Client: The target is a phage protein, possibly a single domain of a longer chain, and the starting binder is a nanobody. These are the sequences; residue numbers simply count along each chain.
Target: MTEKLGVLLVDVPEPKRFYYMYVMDIEIGGKTVYTTDESDDREDVIDDAYKCIQEEAKKYPQFRWVALEELE
Starting nanobody: QVQLVESGGGLVQPGGSLRLSCAASGSISIYYSKGWYRQAPGKQRELVAHINLRGKIEYADSVKGRFTISRDNAKNTVYLQMNSLKPEDTAVYYCNERGLLFDPDSGDPGELYDSWGQGTQVTVSS

Computed backbone of the complex, before any changes:
């Protein structure tokens, strides 16, 4: 079984107008925290989203883990 | 919770300009993506303009070239400059912020934040 990197997606609230809402990591005062951003562009998600393997995503059952190769 | 206060709406003639402002009550607001939406009577609320945390901007096709979104993080404020206004721009305009912000050491991301202003009326009429 090969470990694949993926991203953490969040369901977009109504009104819907962006295809992706995704988790990012940022630094605030020297500390890494997580935030979200939105885009219609798959390349923004690939470039900016926090990447993790599926096992690590289990910490966050409220997010939907999607492998990078499966992003539409 | 961050409160959003909109201003700058009003009555303007076709071809005119208005500048909407949305001031947030706290500096945590800089960590949320921001947008302007509008709703005309009998229509659904629609996106007008959005600016994400990286500064990428999206506009509705109907306003491209006429409207400009910008933000000033030092003032916790997002703006919508509306030029060349038309009667079909008549609507209530809403400011929106949304997202999560959490410390992974806390273990619980909480709920998605999704906040809306009260709306400001824009009327474009002779």
What does the site look like?

Consultant: It centres on target strands running from Met21 to Ile28 and from Thr32 to Ser39, flanked by loops and helices. Some of it is greasy or aromatic: Phe18, Ile26, Ile28, Tyr34, Tyr60, Phe63. Much of the rest is acidic: Asp37, Glu38, Asp44, Asp48. Arg17 and Lys59 add positive charge. The structures and the binding effects discussed here are all computed by a model, not measured, so whether any design really binds is unknown.

Client: Take the first step: Tyr32→Ile in CDR1, with Asp103→Glu and Tyr113→Thr in CDR3. What do the old residues do?

Consultant: Asp103 forms a salt bridge with the target's Lys31; Tyr32 and Tyr113 have no lasting target contact. With all three replacements, computed binding goes up, and this design becomes the current lead. Oddly, Glu103 loses the Lys31 contact, Ile32 only grazes Thr35, and Thr113 touches nothing. The gains are at unchanged residues: Ser33 now hydrogen-bonds to Asp37, and Leu101 rests on Val33 and Thr35. Those may contribute, but the step doesn't show which replacement matters.

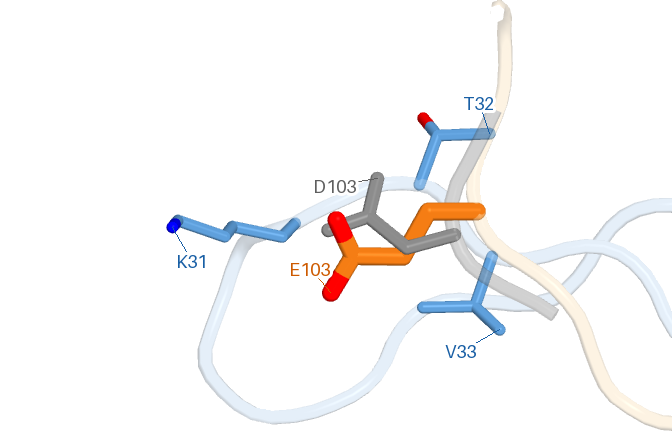
Asp103→Glu in the binder, old side chain gray and new one orange, with the target's Lys31, Thr32 and Val33 in blue. These views use one predicted model apiece and draw its polar contacts as dashes; a bond that most other predictions lack is treated as absent in the text.

Client: Next, Tyr31→His in CDR1 and Leu53→Ser in CDR2. Tyr31 lies against the target's Ile26 and Ile28, and its backbone bonds to Thr35. And Leu53?

Consultant: Leu53 leans on Met24 and Thr35, with a backbone hydrogen bond to Asp37. The modelled interaction gets weaker with this pair, so the current lead stays. His31 keeps the old contacts, while Ser53 makes only faint ones. Histidine's greater polarity may suit the isoleucines less well, but the two effects can't be separated.

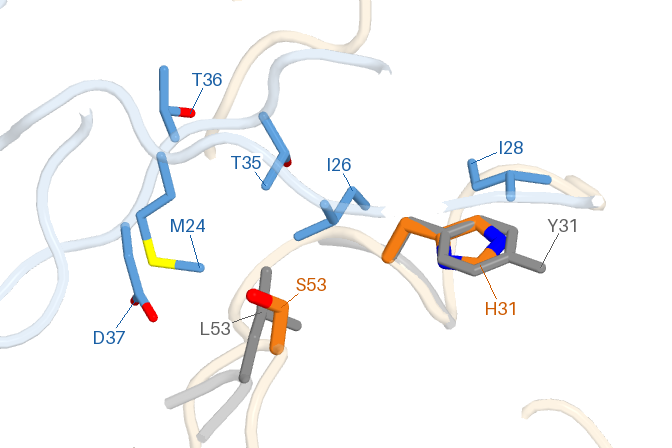
Tyr31→His and Leu53→Ser, with the target's Met24, Ile26, Ile28, Thr35, Thr36 and Asp37.

Client: What about Tyr31→Asp alone, at that same spot over Ile26 and Ile28?

Consultant: This single replacement is predicted to be very harmful, and the lead is unchanged. Asp31 still reaches both isoleucines and keeps the backbone bond to Thr35, so the contact list doesn't account for the drop. The likely reason is chemical: a charged acid is a poor partner for a greasy surface.

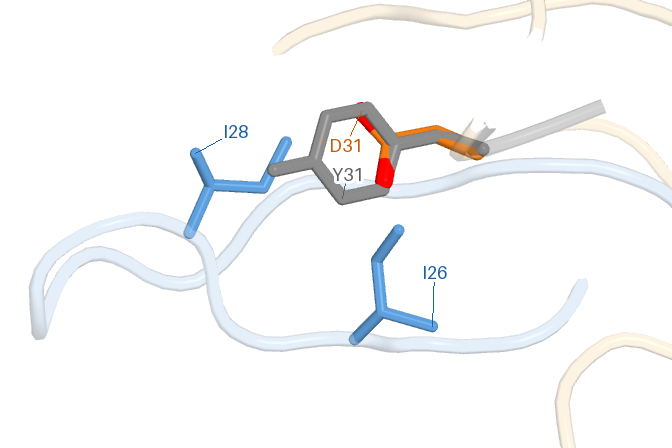
Tyr31→Asp, with the target's Ile26 and Ile28.

Client: The following step combines Leu53→Ala with two CDR3 replacements, Leu100→Tyr and Phe102→Asp.

Consultant: Leu53 has the contacts already described. Leu100 bonds through its backbone to the target's Thr36 and touches Phe63. Phe102 pairs backbone to backbone with Tyr34, while its ring sits against Tyr34, Tyr60 and Phe63. Predicted affinity is far lower with the three together, and the current lead stands. Tyr100 keeps its contacts and adds Thr35, and Ala53 hardly meets Met24. Asp102 keeps the backbone pairing but loses all the ring's contacts. Putting a small acid in an aromatic pocket may well contribute, though nothing here isolates it.

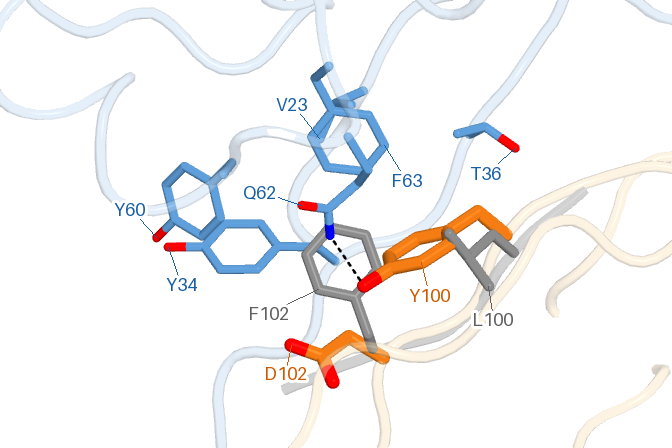
Leu100→Tyr and Phe102→Asp, with the target's Val23, Tyr34, Thr36, Tyr60, Gln62 and Phe63.

Client: Then Tyr31→Ile with Phe102→Leu. Both newcomers are greasy, replacing the rings over Ile26 and Ile28 and over Tyr34, Tyr60 and Phe63.

Consultant: Computed binding goes down sharply, and the lead is kept. Ile31 retains every contact of Tyr31. Leu102 keeps Tyr34 and Phe63 but no longer reaches Tyr60. Greasiness alone may not replace an aromatic ring at these positions, though the step can't say which loss counts more.

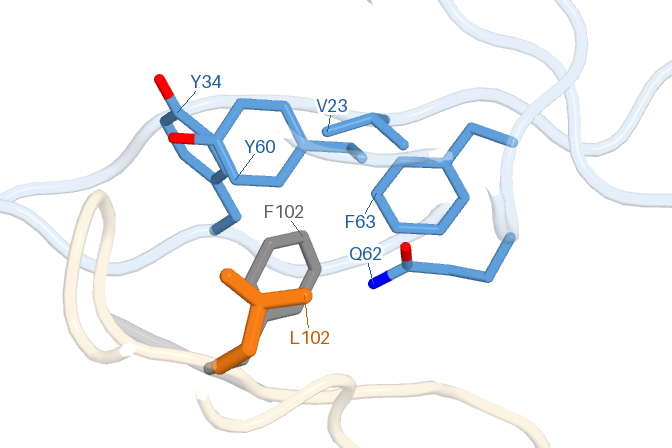
Phe102→Leu, with the target's Val23, Tyr34, Tyr60, Gln62 and Phe63.

Client: Staying in CDR3, what of Leu101→Asn and Leu112→Phe?

Consultant: Leu101 touches the target's Val33 and Thr35, and Leu112 sits on Met21. Together the replacements are predicted to be very harmful; the current lead remains. Asn101 loses its target contacts, whereas Phe112 keeps Met21 and adds Pro13. A polar side chain beside Val33 is a plausible weakness, but Phe112 may share the blame.

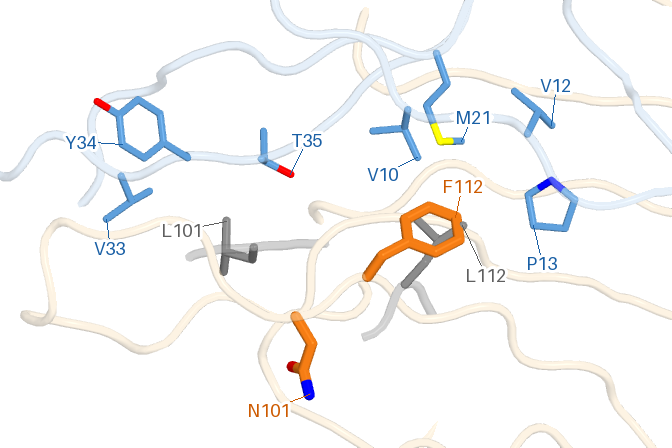
Leu101→Asn and Leu112→Phe, with the target's Val10, Val12, Pro13, Met21, Val33, Tyr34 and Thr35.

Client: Now three at once: Tyr31→Phe, Glu58→Phe in CDR2 and Arg98→Val in CDR3.

Consultant: Tyr31 has its usual contacts. Glu58 touches Phe18 and bonds to the backbone of Asp40, but sits near the like charges of Asp40 and Asp44. Arg98 forms a salt bridge with Glu38 and lies by Val12 and Arg17. The modelled interaction is weaker with this trio, so the lead doesn't change. Phe31 keeps its contacts, Phe58 keeps only Phe18, and Val98 keeps only Arg17. Valine has no charge to offer Glu38, which may be part of the cost.

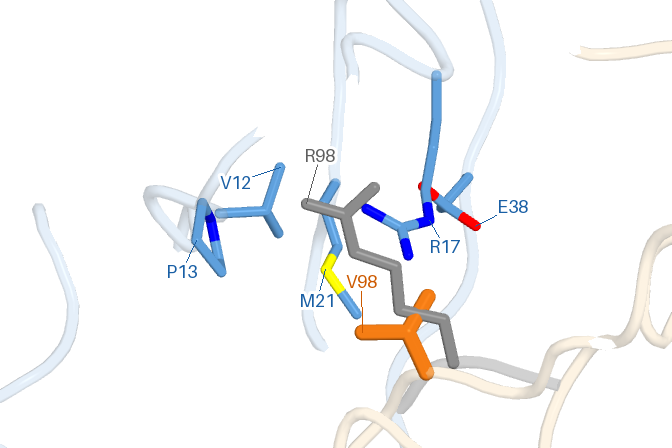
Arg98→Val, with the target's Val12, Pro13, Arg17, Met21 and Glu38.

Client: Another trio: Ile32→Thr, Asn52→Asp in CDR2 and Ser106→Lys in CDR3.

Consultant: Asn52 lies against the target's Asp37; Ile32 and Ser106 make only marginal contact, with Thr35 and Tyr60. Predicted affinity is much lower, and the current lead holds. Thr32 and Lys106 touch nothing lasting. Asp52 stays beside Asp37, now as one acid facing another, and that repulsion is a likely contributor within the mixture.

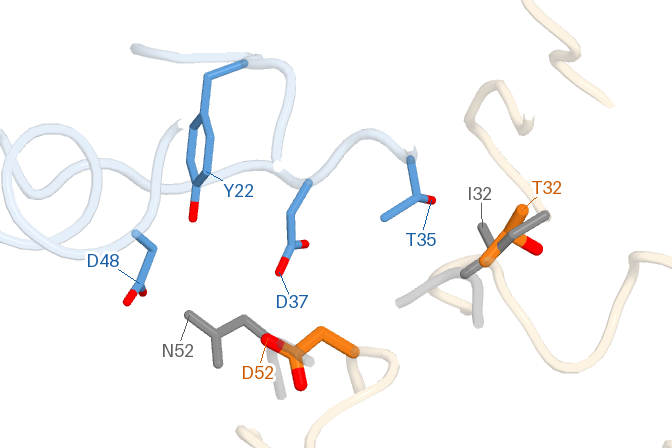
Ile32→Thr and Asn52→Asp, with the target's Tyr22, Thr35, Asp37 and Asp48.

Client: And Leu112→Tyr by itself, over Met21?

Consultant: On its own, it is predicted to be harmful, so the lead is retained. Tyr112 still covers Met21 and even adds Val12. Elsewhere, Asp105 loses its backbone bond to Tyr60, and Pro109 its contact with Gln62. Perhaps the larger side chain fits poorly here, though the contacts don't prove it.

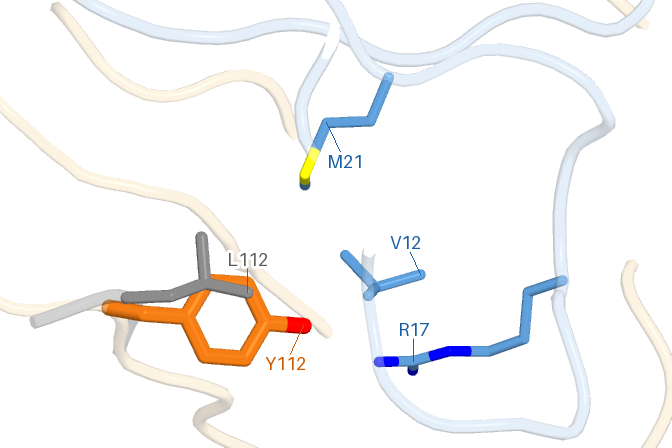
Leu112→Tyr, with the target's Val12, Arg17 and Met21.

Client: Arg98→Thr comes next, paired with Pro109→Asp. Arg98 has the Glu38 salt bridge; what does Pro109 do?

Consultant: It rests on the target's Gln62. Computed binding goes down with the pair, and the current lead is untouched. Thr98 hydrogen-bonds to Arg17 and touches Pro13, while Asp109 bonds to Gln62 through its backbone. Uncharged threonine can't replace the salt bridge to Glu38, a probable part of the loss.

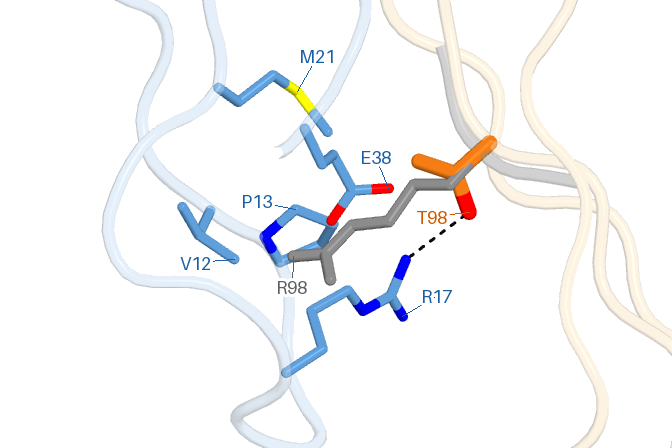
Arg98→Thr, with the target's Val12, Pro13, Arg17, Met21 and Glu38.

Client: How about Ser33→Leu in CDR1 with Asp114→Trp in CDR3?

Consultant: Ser33 hydrogen-bonds to the target's Asp37, and Asp114 forms a salt bridge with Arg17. The modelled interaction gets much weaker, leaving the lead as it was. Leu33 has no lasting contact, and Trp114 merely brushes Pro15. Both replacements remove a polar or charged partner, which probably hurts, in unknown shares.

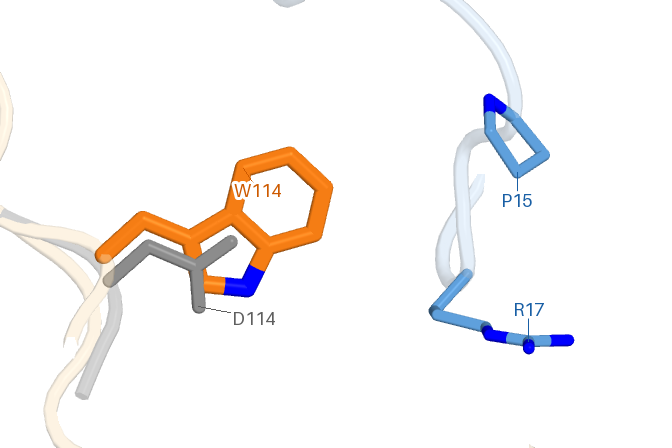
Asp114→Trp, with the target's Pro15 and Arg17.

Client: Then Tyr31→Val, His50→Leu in CDR2 and Gly99→Ser in CDR3?

Consultant: His50 touches the target's Phe18 and Glu38, Gly99 only skims Met21 and Thr36, and Tyr31 is as before. The combination is predicted to be very harmful, and the current lead stays in place. Val31 loses its contacts altogether, Leu50 sits on Arg17 and Phe18, and Ser99 changes little. Valine may be too small to cover Ile26 and Ile28, but the step is mixed.

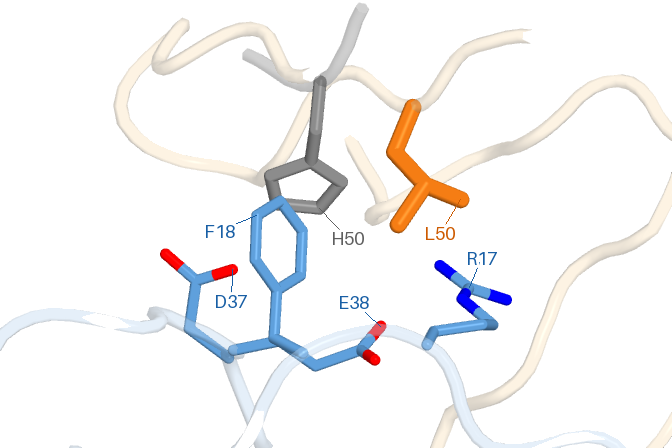
His50→Leu, with the target's Arg17, Phe18, Asp37 and Glu38.

Client: What does Glu58→Lys do alone? Glu58 touches Phe18 and bonds to Asp40's backbone, with Asp40 and Asp44 as like charges nearby.

Consultant: Predicted affinity is higher, and Lys58 joins the current lead. It keeps Phe18 and Asp40 and forms a salt bridge with Asp40. The likely reason is charge: repulsion from the target's acids turns into attraction.

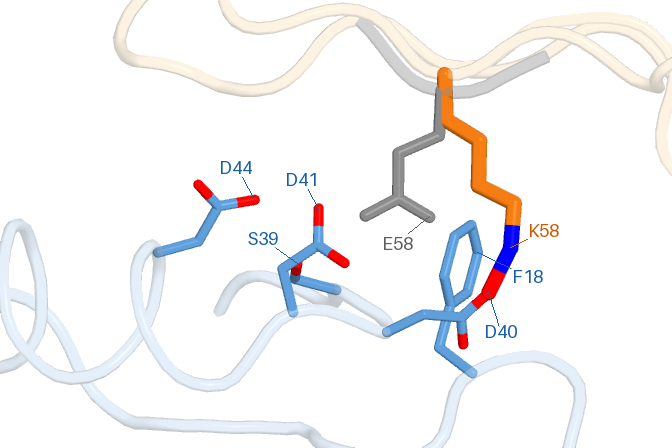
Glu58→Lys, with the target's Phe18, Ser39, Asp40, Asp41 and Asp44.

Client: From that lead, Lys56→Asn and Lys58→Tyr, both in CDR2?

Consultant: Lys56 makes salt bridges with the target's Asp44, Asp47 and Asp48; Lys58 has the contacts just named. The pair is predicted to be harmless, with computed binding about level, so the lead isn't replaced. Asn56 still hydrogen-bonds to Asp44, and Tyr58 keeps Phe18. Polar and aromatic contacts may make up for the lost charge, or the two effects may offset each other.

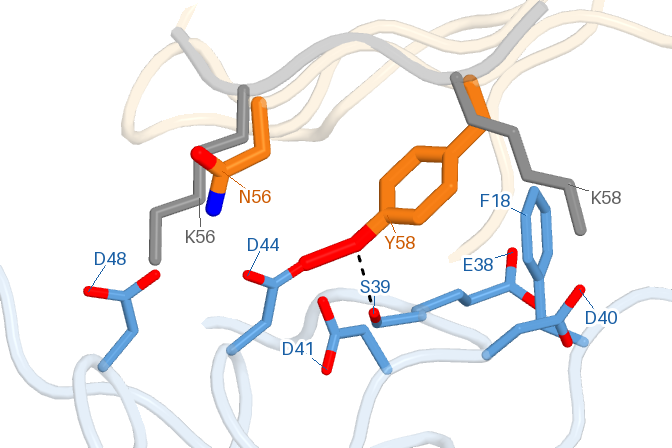
Lys56→Asn and Lys58→Tyr, with the target's Phe18, Glu38, Ser39, Asp40, Asp41, Asp44 and Asp48.

Client: Now Tyr31→Arg with Arg98→Pro, at two familiar positions.

Consultant: Tyr31 still covers Ile26 and Ile28, and Arg98 still bridges to Glu38. Computed binding drops steeply with both replaced, and the current lead stands. Arg31 loses its target contacts, while Pro98 touches only Thr36. The missing salt bridge and the uncovered isoleucines are both plausible causes.

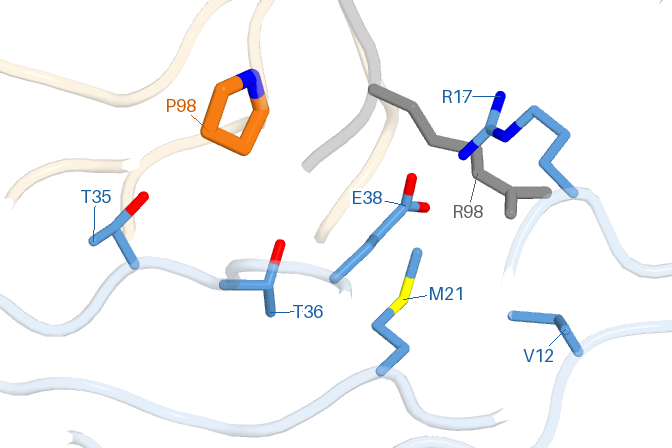
Arg98→Pro, with the target's Val12, Arg17, Met21, Thr35, Thr36 and Glu38.

Client: And Leu53→Gly with Ile57→Gly, both in CDR2?

Consultant: Leu53 touches Met24 and Thr35 and bonds through its backbone to Asp37; Ile57 has no lasting target contact. The pair is predicted to be helpful, and it becomes the current lead. Gly53 itself makes only slight contact with Met24 and Ile26, and Gly57 none. Nearby, though, Ser33 bonds to Thr36's backbone, His50 bonds to Asp37, and Asn52 reaches Met24. Less bulk may let these neighbours settle closer, but the pair isn't separated.

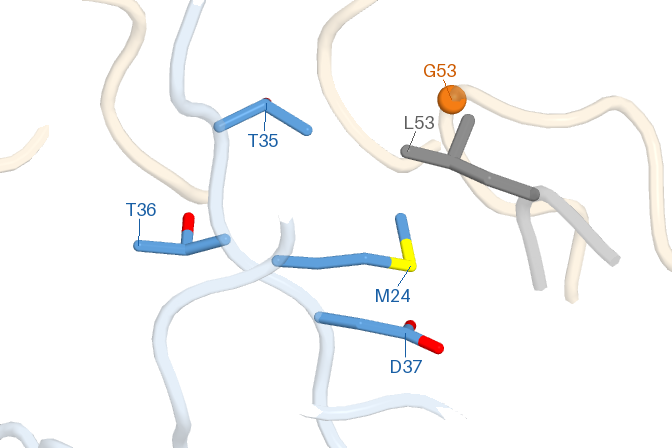
Leu53→Gly, with the target's Met24, Thr35, Thr36 and Asp37.

Client: Which design finishes best?

Consultant: That last one, which carries Ile32, Gly53, Gly57, Lys58, Glu103 and Thr113. Its predicted affinity is far higher than the start's.
Final nanobody: QVQLVESGGGLVQPGGSLRLSCAASGSISIYISKGWYRQAPGKQRELVAHINGRGKGKYADSVKGRFTISRDNAKNTVYLQMNSLKPEDTAVYYCNERGLLFEPDSGDPGELTDSWGQGTQVTVSS

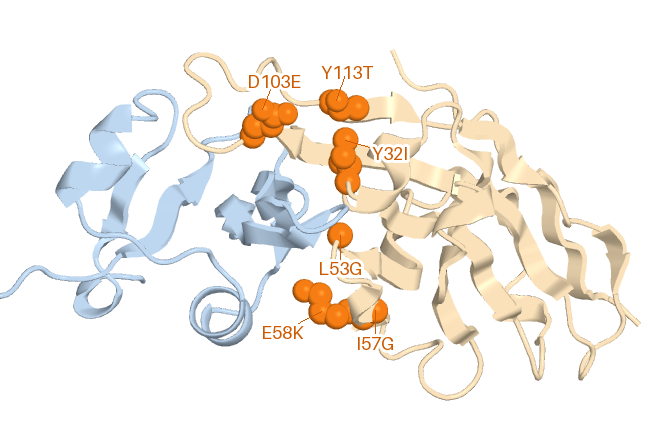
The whole final complex, target pale blue and binder pale orange, with side chains that differ from the start as orange spheres.

Client: So what does this target want from a binder?

Consultant: The predictions favor matching each patch with its own chemistry. Over Ile26 and Ile28, keep Tyr31: aspartate alone is predicted to be very harmful, and every other replacement tried there sits in a losing combination. Near Tyr34, Tyr60 and Phe63, keep the aromatic Phe102, with Leu100 beside it. Over Met21, keep Leu112, since tyrosine alone lowers computed binding.

Facing the acids, favor positive or polar side chains: Arg98 for Glu38; Ser33, His50 and Asn52 around Asp37; Arg54 and Lys56 toward Asp48. Lys58 has the clearest support, as it was tested alone, though Asn56 with Tyr58 scores about level. Asp114 suits Arg17.

Position 53 is less certain. Glycine there helps in the model alongside Gly57, while serine and alanine appear only in losing mixtures. Above all, avoid acids against the isoleucines or next to Asp37, and don't assume that keeping a contact keeps the predicted binding.